# A nanobody against a Hint domain

The surface this nanobody covers is a patch of short strands, loops and a little helix on a Hedgehog/Intein (Hint) domain-containing protein from Paracoccaceae. It mixes exposed aliphatic and aromatic side chains with glycines and several charges. Every structure and binding outcome here is a computer prediction, and none has been measured.

Target sequence: MTRSIHDSLLTRNTTCSSSIGATTLPIGTIIYTLDGALPVEYLSPGDRIVTRAGVKKLRGVLTNRSGFQLSFDRPEVFYADGAEIRAI

Starting nanobody: QVQLVETGGGLVQAGGSLRLSCATSGFDFASSVGGWYRQAPGKERELVASISRSGFTPYADSVKGRFTISRDNAKNTISLEMNSLKPDDTAVYYCNIGRKRSPSGLNWGQGTQVTVSS

This is the structural model for those sequences.
Amino acid sequence: MTRSIHDSLLTRNTTCSSSIGATTLPIGTIIYTLDGALPVEYLSPGDRIVTRAGVKKLRGVLTNRSGFQLSFDRPEVFYADGAEIRAI
Amino acid sequence: QVQLVETGGGLVQAGGSLRLSCATSGFDFASSVGGWYRQAPGKERELVASISRSGFTPYADSVKGRFTISRDNAKNTISLEMNSLKPDDTAVYYCNIGRKRSPSGLNWGQGTQVTVSS
Repeated sequence: MTRSIHDSLLTRNTTCSSSIGATTLPIGTIIYTLDGALPVEYLSPGDRIVTRAGVKKLRGVLTNRSGFQLSFDRPEVFYADGAEIRAI
Repeated sequence: QVQLVETGGGLVQAGGSLRLSCATSGFDFASSVGGWYRQAPGKERELVASISRSGFTPYADSVKGRFTISRDNAKNTISLEMNSLKPDDTAVYYCNIGRKRSPSGLNWGQGTQVTVSS
């Protein structure tokens, strides 16, 4: 039986929420926030993200082998590397 | 190493115009994204305009049609042309630069004061 080795390699307060239909963002993808334009790997829950509907708090960051998915309390459209990105 | 210098602020009457400039150095500017933020006293900072590497330029609703962001990769600058200024546009304006795999966006300059009198 293969034991899990993924328990503490992620950031503290790792969020395992999923947003169906959310785009996976590669490492280094730049997101506009109130704290500046930052790569997605520097974001944490609670960060203030610029969205099409105004500034919204980030609820979670799902990290997987392909990259990052952002989640919010409601479906949002945010901006990354010159594109609108839907988070559900 | 990343350096940002905002210039072009000042006192202007309502209806007037200003052009802000952000001179940058110390990194590969062409691969960056940029933005202008502002913060009025007692208010939360807000993103005013941004410009991607491809030239996509989202604007805050409050400035659409009046402000134009642009970039000049040869001079490593990002500019904000502000027209039809209103007293509500009074704030300190900051430029900000996002770079892949770098927290350089956490670096803020001193900003440039824009004051619009009625």

Numbering runs sequentially along each chain and follows no antibody scheme. At the start, binder V33, L47 and S50 lie against target Y32, while binder Y37 and N96 hydrogen-bond to the backbone of target T33 and A37. CDR2 reaches target Y79, D81 and G82, and CDR3 stretches from target G28 to Y42. Edits always refer to the binder, and each variant is made from the running best and compared with it.

## CDR2 and CDR3 around target Y79 and I30

The first variant is P58V/K100R. In CDR2, P58 rests on target Y79, and in CDR3, K100 lies against target G28. The pair is expected to strengthen the complex and becomes the running best. V58 touches target Y32 as well as Y79, R100 adds target I30 and a salt bridge to D81, and binder S50 gains a hydrogen bond to Y32. Arginine's reach and valine's branched surface may both help, but their contributions cannot be separated.

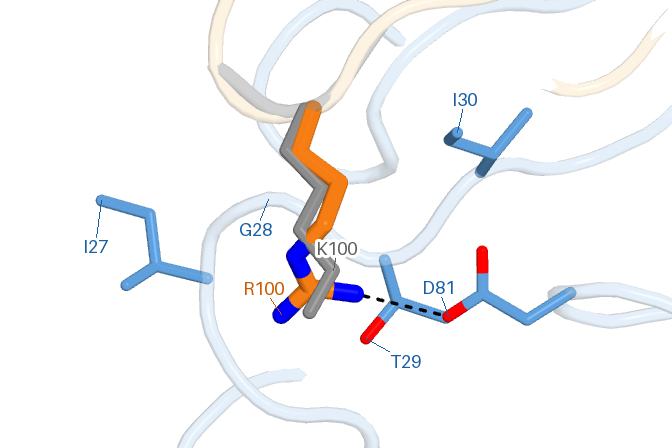
K100R beside target G28, I30 and D81, with the old side chain in gray, the new one in orange and target residues in blue. The close-ups each come from a single predicted structure, whose polar contacts are dashed; a bond that most other predictions lack is treated as absent in the text.

R99L changes a CDR3 arginine that only grazes target I30 and P39. This variant's predicted grip is tighter than before, and the edit is carried forward. Leucine makes equally little contact, but binder R101 now packs against target I27. The benefit may be indirect, through the way the loop settles.

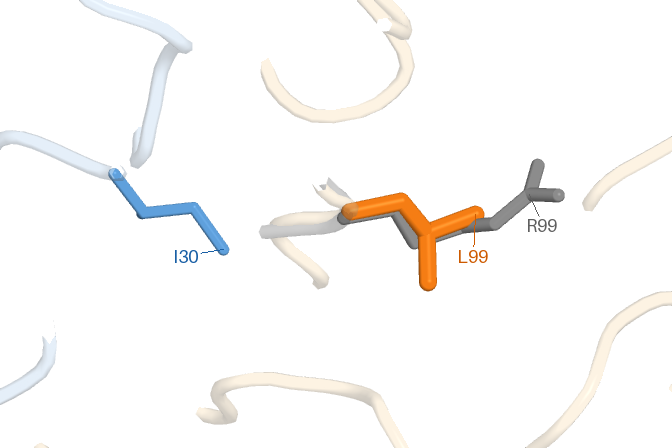
R99L near target I30.

## CDR3 along target I27, L38 and Y42

R101Y replaces an arginine that touches target I27 and forms a salt bridge with target E41. The change sharply decreases predicted affinity and is set aside. Tyrosine keeps I27 but cannot form the salt bridge. Elsewhere, binder V58 loses target Y32 and binder R53 pairs with target D81, so the cost may reflect a wider shift as well as the lost charge.

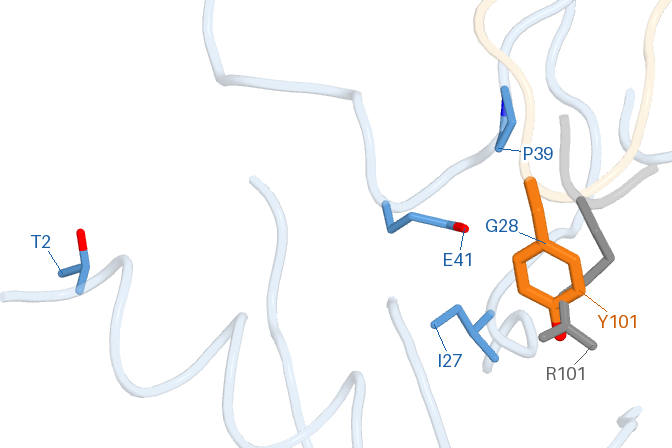
R101Y with target I27, G28, P39 and E41.

In G98A/L106K, the glycine lies just within reach of target I30 and A37, and the leucine packs against target L38. These edits are expected to weaken the complex greatly and are dropped. No reliable pose emerges, so the new contacts are unknown. A charge beside L38 or a methyl group in a tight space could each be responsible.

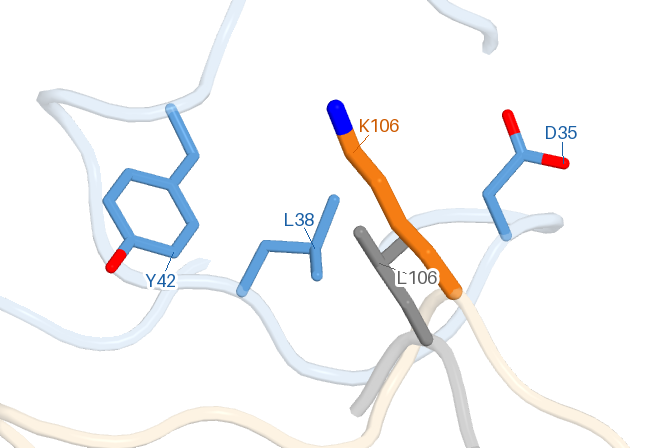
L106K with target D35, L38 and Y42.

P103R alters the proline resting on target Y42. The modelled grip is looser than before, so proline stays. Arginine still reaches Y42, but binder R101 leaves target I27, while the bridge from binder R53 to target D81 returns. Proline restricts the backbone, and removing it may let this version of the loop drift.

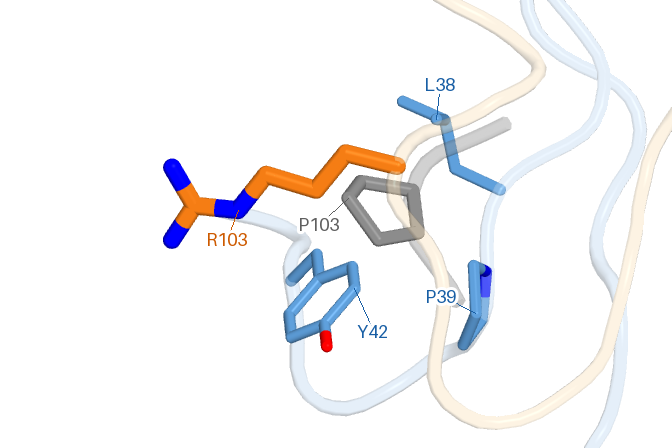
P103R with target L38, P39 and Y42.

## The face over target Y32 and the CDR3 flank

Next comes S50M/S102L. S50 in CDR2 packs against target Y32 and hydrogen-bonds to it, whereas S102 in CDR3 only brushes target P39 and Y42. The changes greatly decrease predicted affinity and are not kept. M50 touches Y32 without the hydrogen bond, and L102 hardly meets Y42. Binder E44, R101 and P103 lose their packing on target L34, I27 and Y42, respectively. Despite some gains elsewhere, the added bulk seems to unsettle the interface.

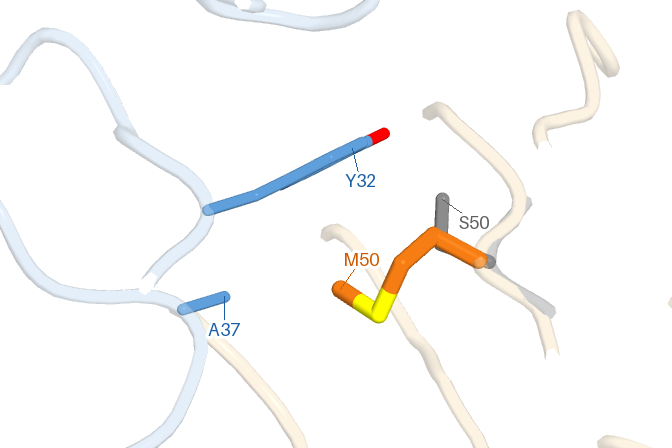
S50M with target Y32 and A37.

R101K/L106F edits the arginine engaging target I27 and E41 and the leucine on target L38. A much weaker complex is expected, and the running best stands. Neither new side chain holds a steady contact, and binder E44 slips off target L34. Keeping a positive charge at one site and a hydrophobic group at the other appears insufficient, though either edit could be the cause.

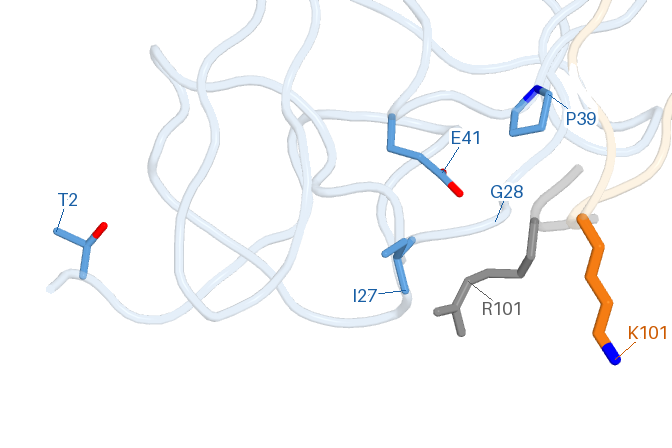
R101K with target I27, G28, P39 and E41.

S102L/L106M combines a change at the serine skimming target P39 and Y42 with another at the leucine on target L38. The predicted grip is far looser, and both edits are discarded. Neither new residue stays in touch with the target, and binder R101 loses target I27, suggesting a displaced CDR3. Both variants containing S102L fare badly, but neither isolates it.

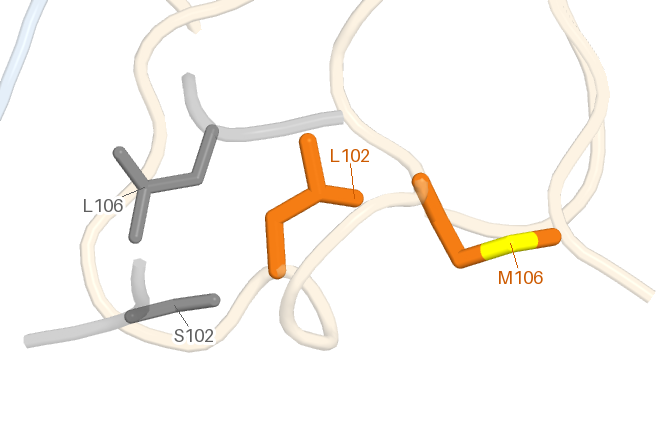
L106M and S102L, with the old binder laid onto the new pose and no target residue close enough to be drawn.

S50Y/S52L changes two CDR2 serines, S50 bonded to target Y32 and S52 at the fringe of target Y32, D81 and G82. Predicted affinity falls steeply, so the serines remain. The complex has no dependable pose from which to read contacts. Crowding around Y32 by the larger side chains is a plausible explanation.

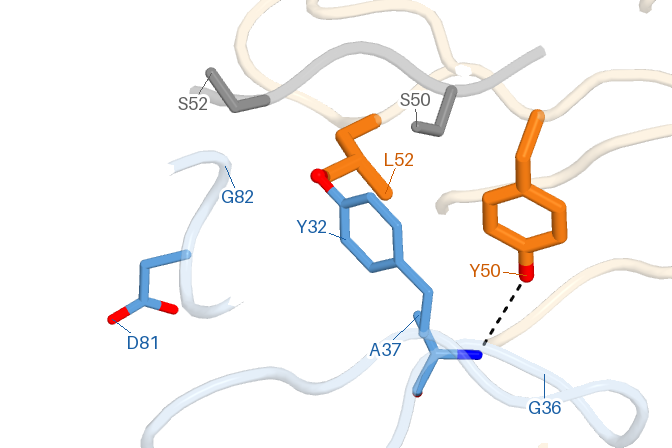
S52L and S50Y with target Y32, A37, D81 and G82.

## Around target I30, Y32 and G82

V33I adds one carbon to the CDR1 valine that sits on target I30 and Y32. The edit is expected to leave the complex about as strong as before, and valine is retained. Isoleucine keeps both contacts and reaches target D81, while binder R45 loses a hydrogen bond to the backbone of target L34. There seems to be room for the extra carbon, but no net benefit.

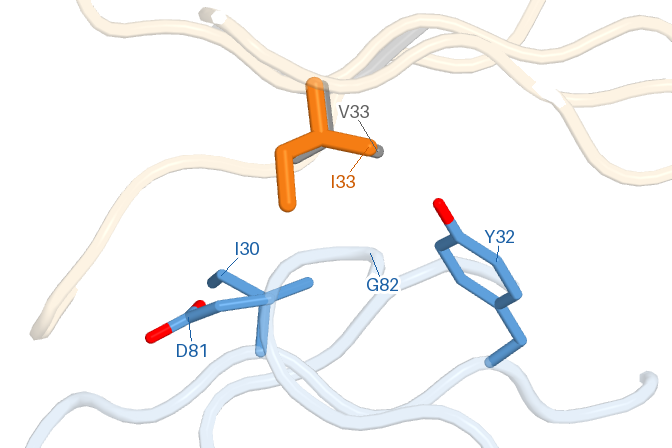
V33I with target I30, Y32, D81 and G82.

F56I replaces the CDR2 phenylalanine lying on target G82. The modelled grip is tighter than before, and this variant becomes the running best. Isoleucine touches the same glycine, so the contacts do not explain the gain. A more compact side chain may simply fit this stretch of backbone better.

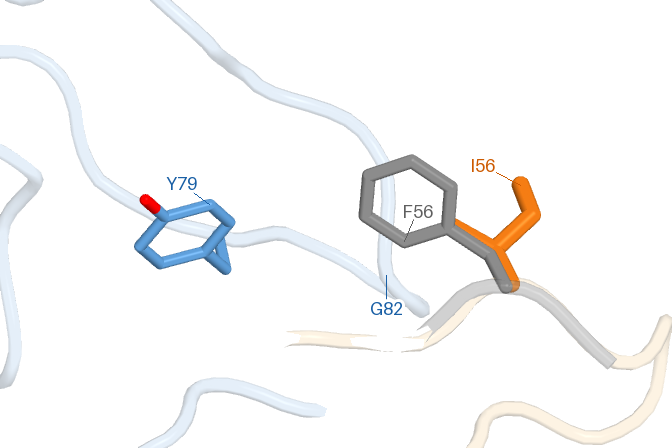
F56I with target Y79 and G82.

S50G/G98A removes the side chain bonded to target Y32 and adds a methyl group where the binder only skims target I30 and A37. The combination greatly decreases predicted affinity and is left behind. A98 does pack against I30 and A37, and binder I51 gains a backbone hydrogen bond to Y32, but G50 has almost no contact. All variants that replace S50 or G98 do poorly, though always with a second edit present, so the blame is uncertain.

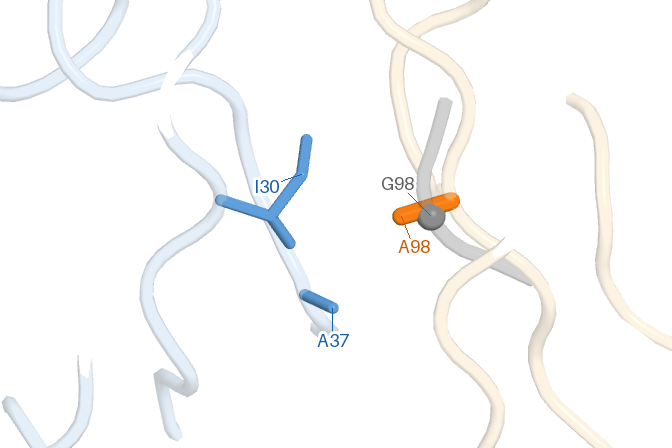
G98A with target I30 and A37.

## CDR3 from target G28 to Y42

P103R is now tried with I56 in place, again replacing the proline on target Y42. This time the complex is expected to be essentially unchanged in strength, and the running best keeps its proline. Arginine maintains the Y42 contact, while binder R45 forms a salt bridge with target D35 and binder L106 packs against that aspartate. These gains may offset the loss of proline's rigidity.

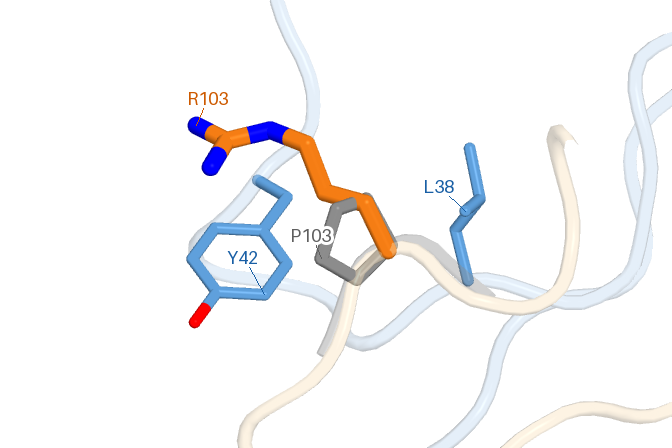
P103R with target L38 and Y42, the old binder laid onto the new pose.

L106S puts a small polar residue in place of the leucine on target L38. The predicted grip is far looser, and the edit is not adopted. Serine hydrogen-bonds to the backbone of target D35 but gives up L38, and binder P103 loses target Y42. Although binder Y37 and R45 gain contacts, these apparently cannot make up for the lost packing along CDR3.

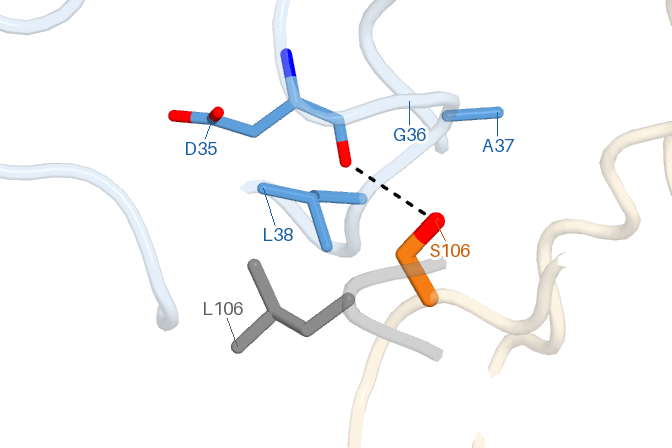
L106S with target D35, G36, A37 and L38.

In R53S/R101Y, the CDR2 arginine has no lasting contact in the running best, and the CDR3 arginine touches target I27 but no longer pairs with E41. Together the changes increase predicted affinity, giving a new running best. S53 makes no steady contact, while Y101 covers target I27 and G28. Binder R100 gains a hydrogen bond to the G28 backbone, and binder Y37 packs on target G36. R101Y may fare differently here because there is no salt bridge to lose, but R53S and the earlier F56I also distinguish this variant from the first attempt.

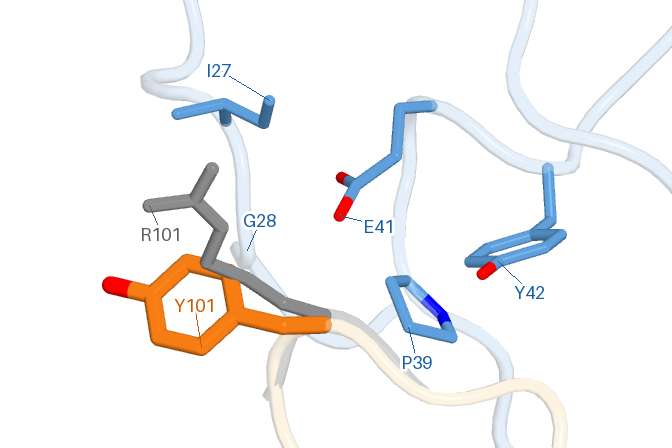
R101Y with target I27, G28, P39, E41 and Y42.

V33T/L106S changes the valine on target I30 and Y32 and the leucine, which now touches target R3, D35 and L38. The pair is expected to leave binding about the same and is not carried forward. T33 keeps valine's contacts and adds target A37. S106 hydrogen-bonds to the A37 backbone and stays against L38, while binder S102 and P103 make backbone hydrogen bonds to target Y42 in place of the proline's packing. This rearrangement may explain why serine is tolerated here, although V33T and the changed background cannot be disentangled.

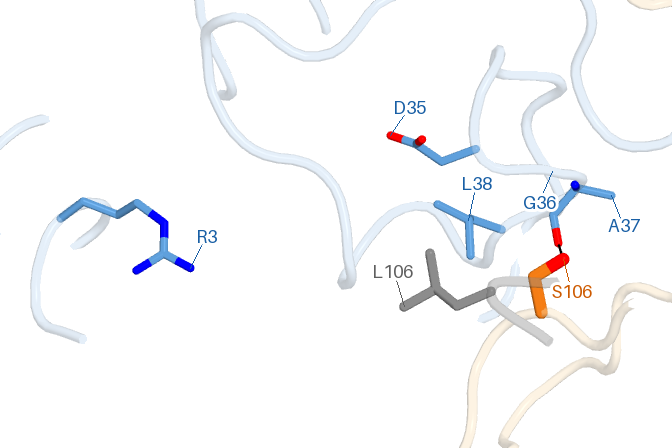
L106S with target R3, D35, G36, A37 and L38.

## The whole interface

The best design overall carries R53S/F56I/P58V/R99L/K100R/R101Y. It has a confidently modelled interface and is predicted to bind far better than the starting nanobody.

Final sequence: QVQLVETGGGLVQAGGSLRLSCATSGFDFASSVGGWYRQAPGKERELVASISSSGITVYADSVKGRFTISRDNAKNTISLEMNSLKPDDTAVYYCNIGLRYSPSGLNWGQGTQVTVSS

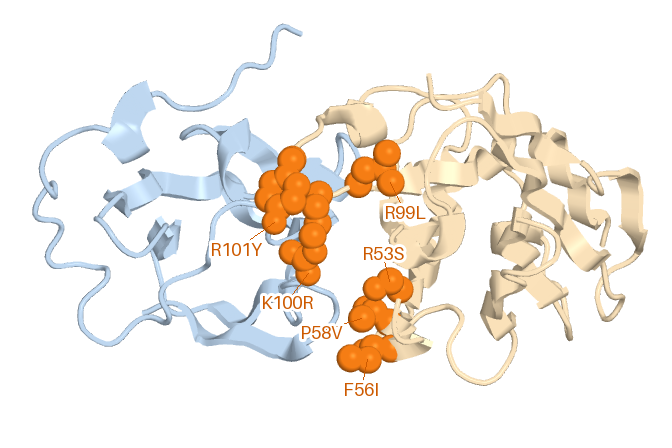
The whole final complex, with the target in pale blue, the binder in pale orange and the side chains that differ from the start as orange spheres.

The predictions favor a binder that surrounds target Y32 with modest hydrophobic side chains at 33, 47 and 58 and a hydrogen-bonding serine at 50, with isoleucine at 56 over target G82. Binder Y37, R45 and N96 bond to the target backbone between T33 and A37, W108 covers target D35 and G36, and binder E44 and R45 pair with target R48 and D35. These positions are never edited, so their preferences are untested.

In CDR3, the favored arrangement has leucine at 99, arginine at 100 bridging to target D81, proline at 103 on target Y42 and leucine at 106 on target L38. Tyrosine at 101 suits target I27 and G28 only in the design that also has S53 and I56. The predictions discourage replacing L106 in a way that loses L38, and they disfavor the paired edits that alter S50 or enlarge S52, G98 or S102. Several edits change their outcome with the surrounding sequence, so each is best judged in the design that will carry it.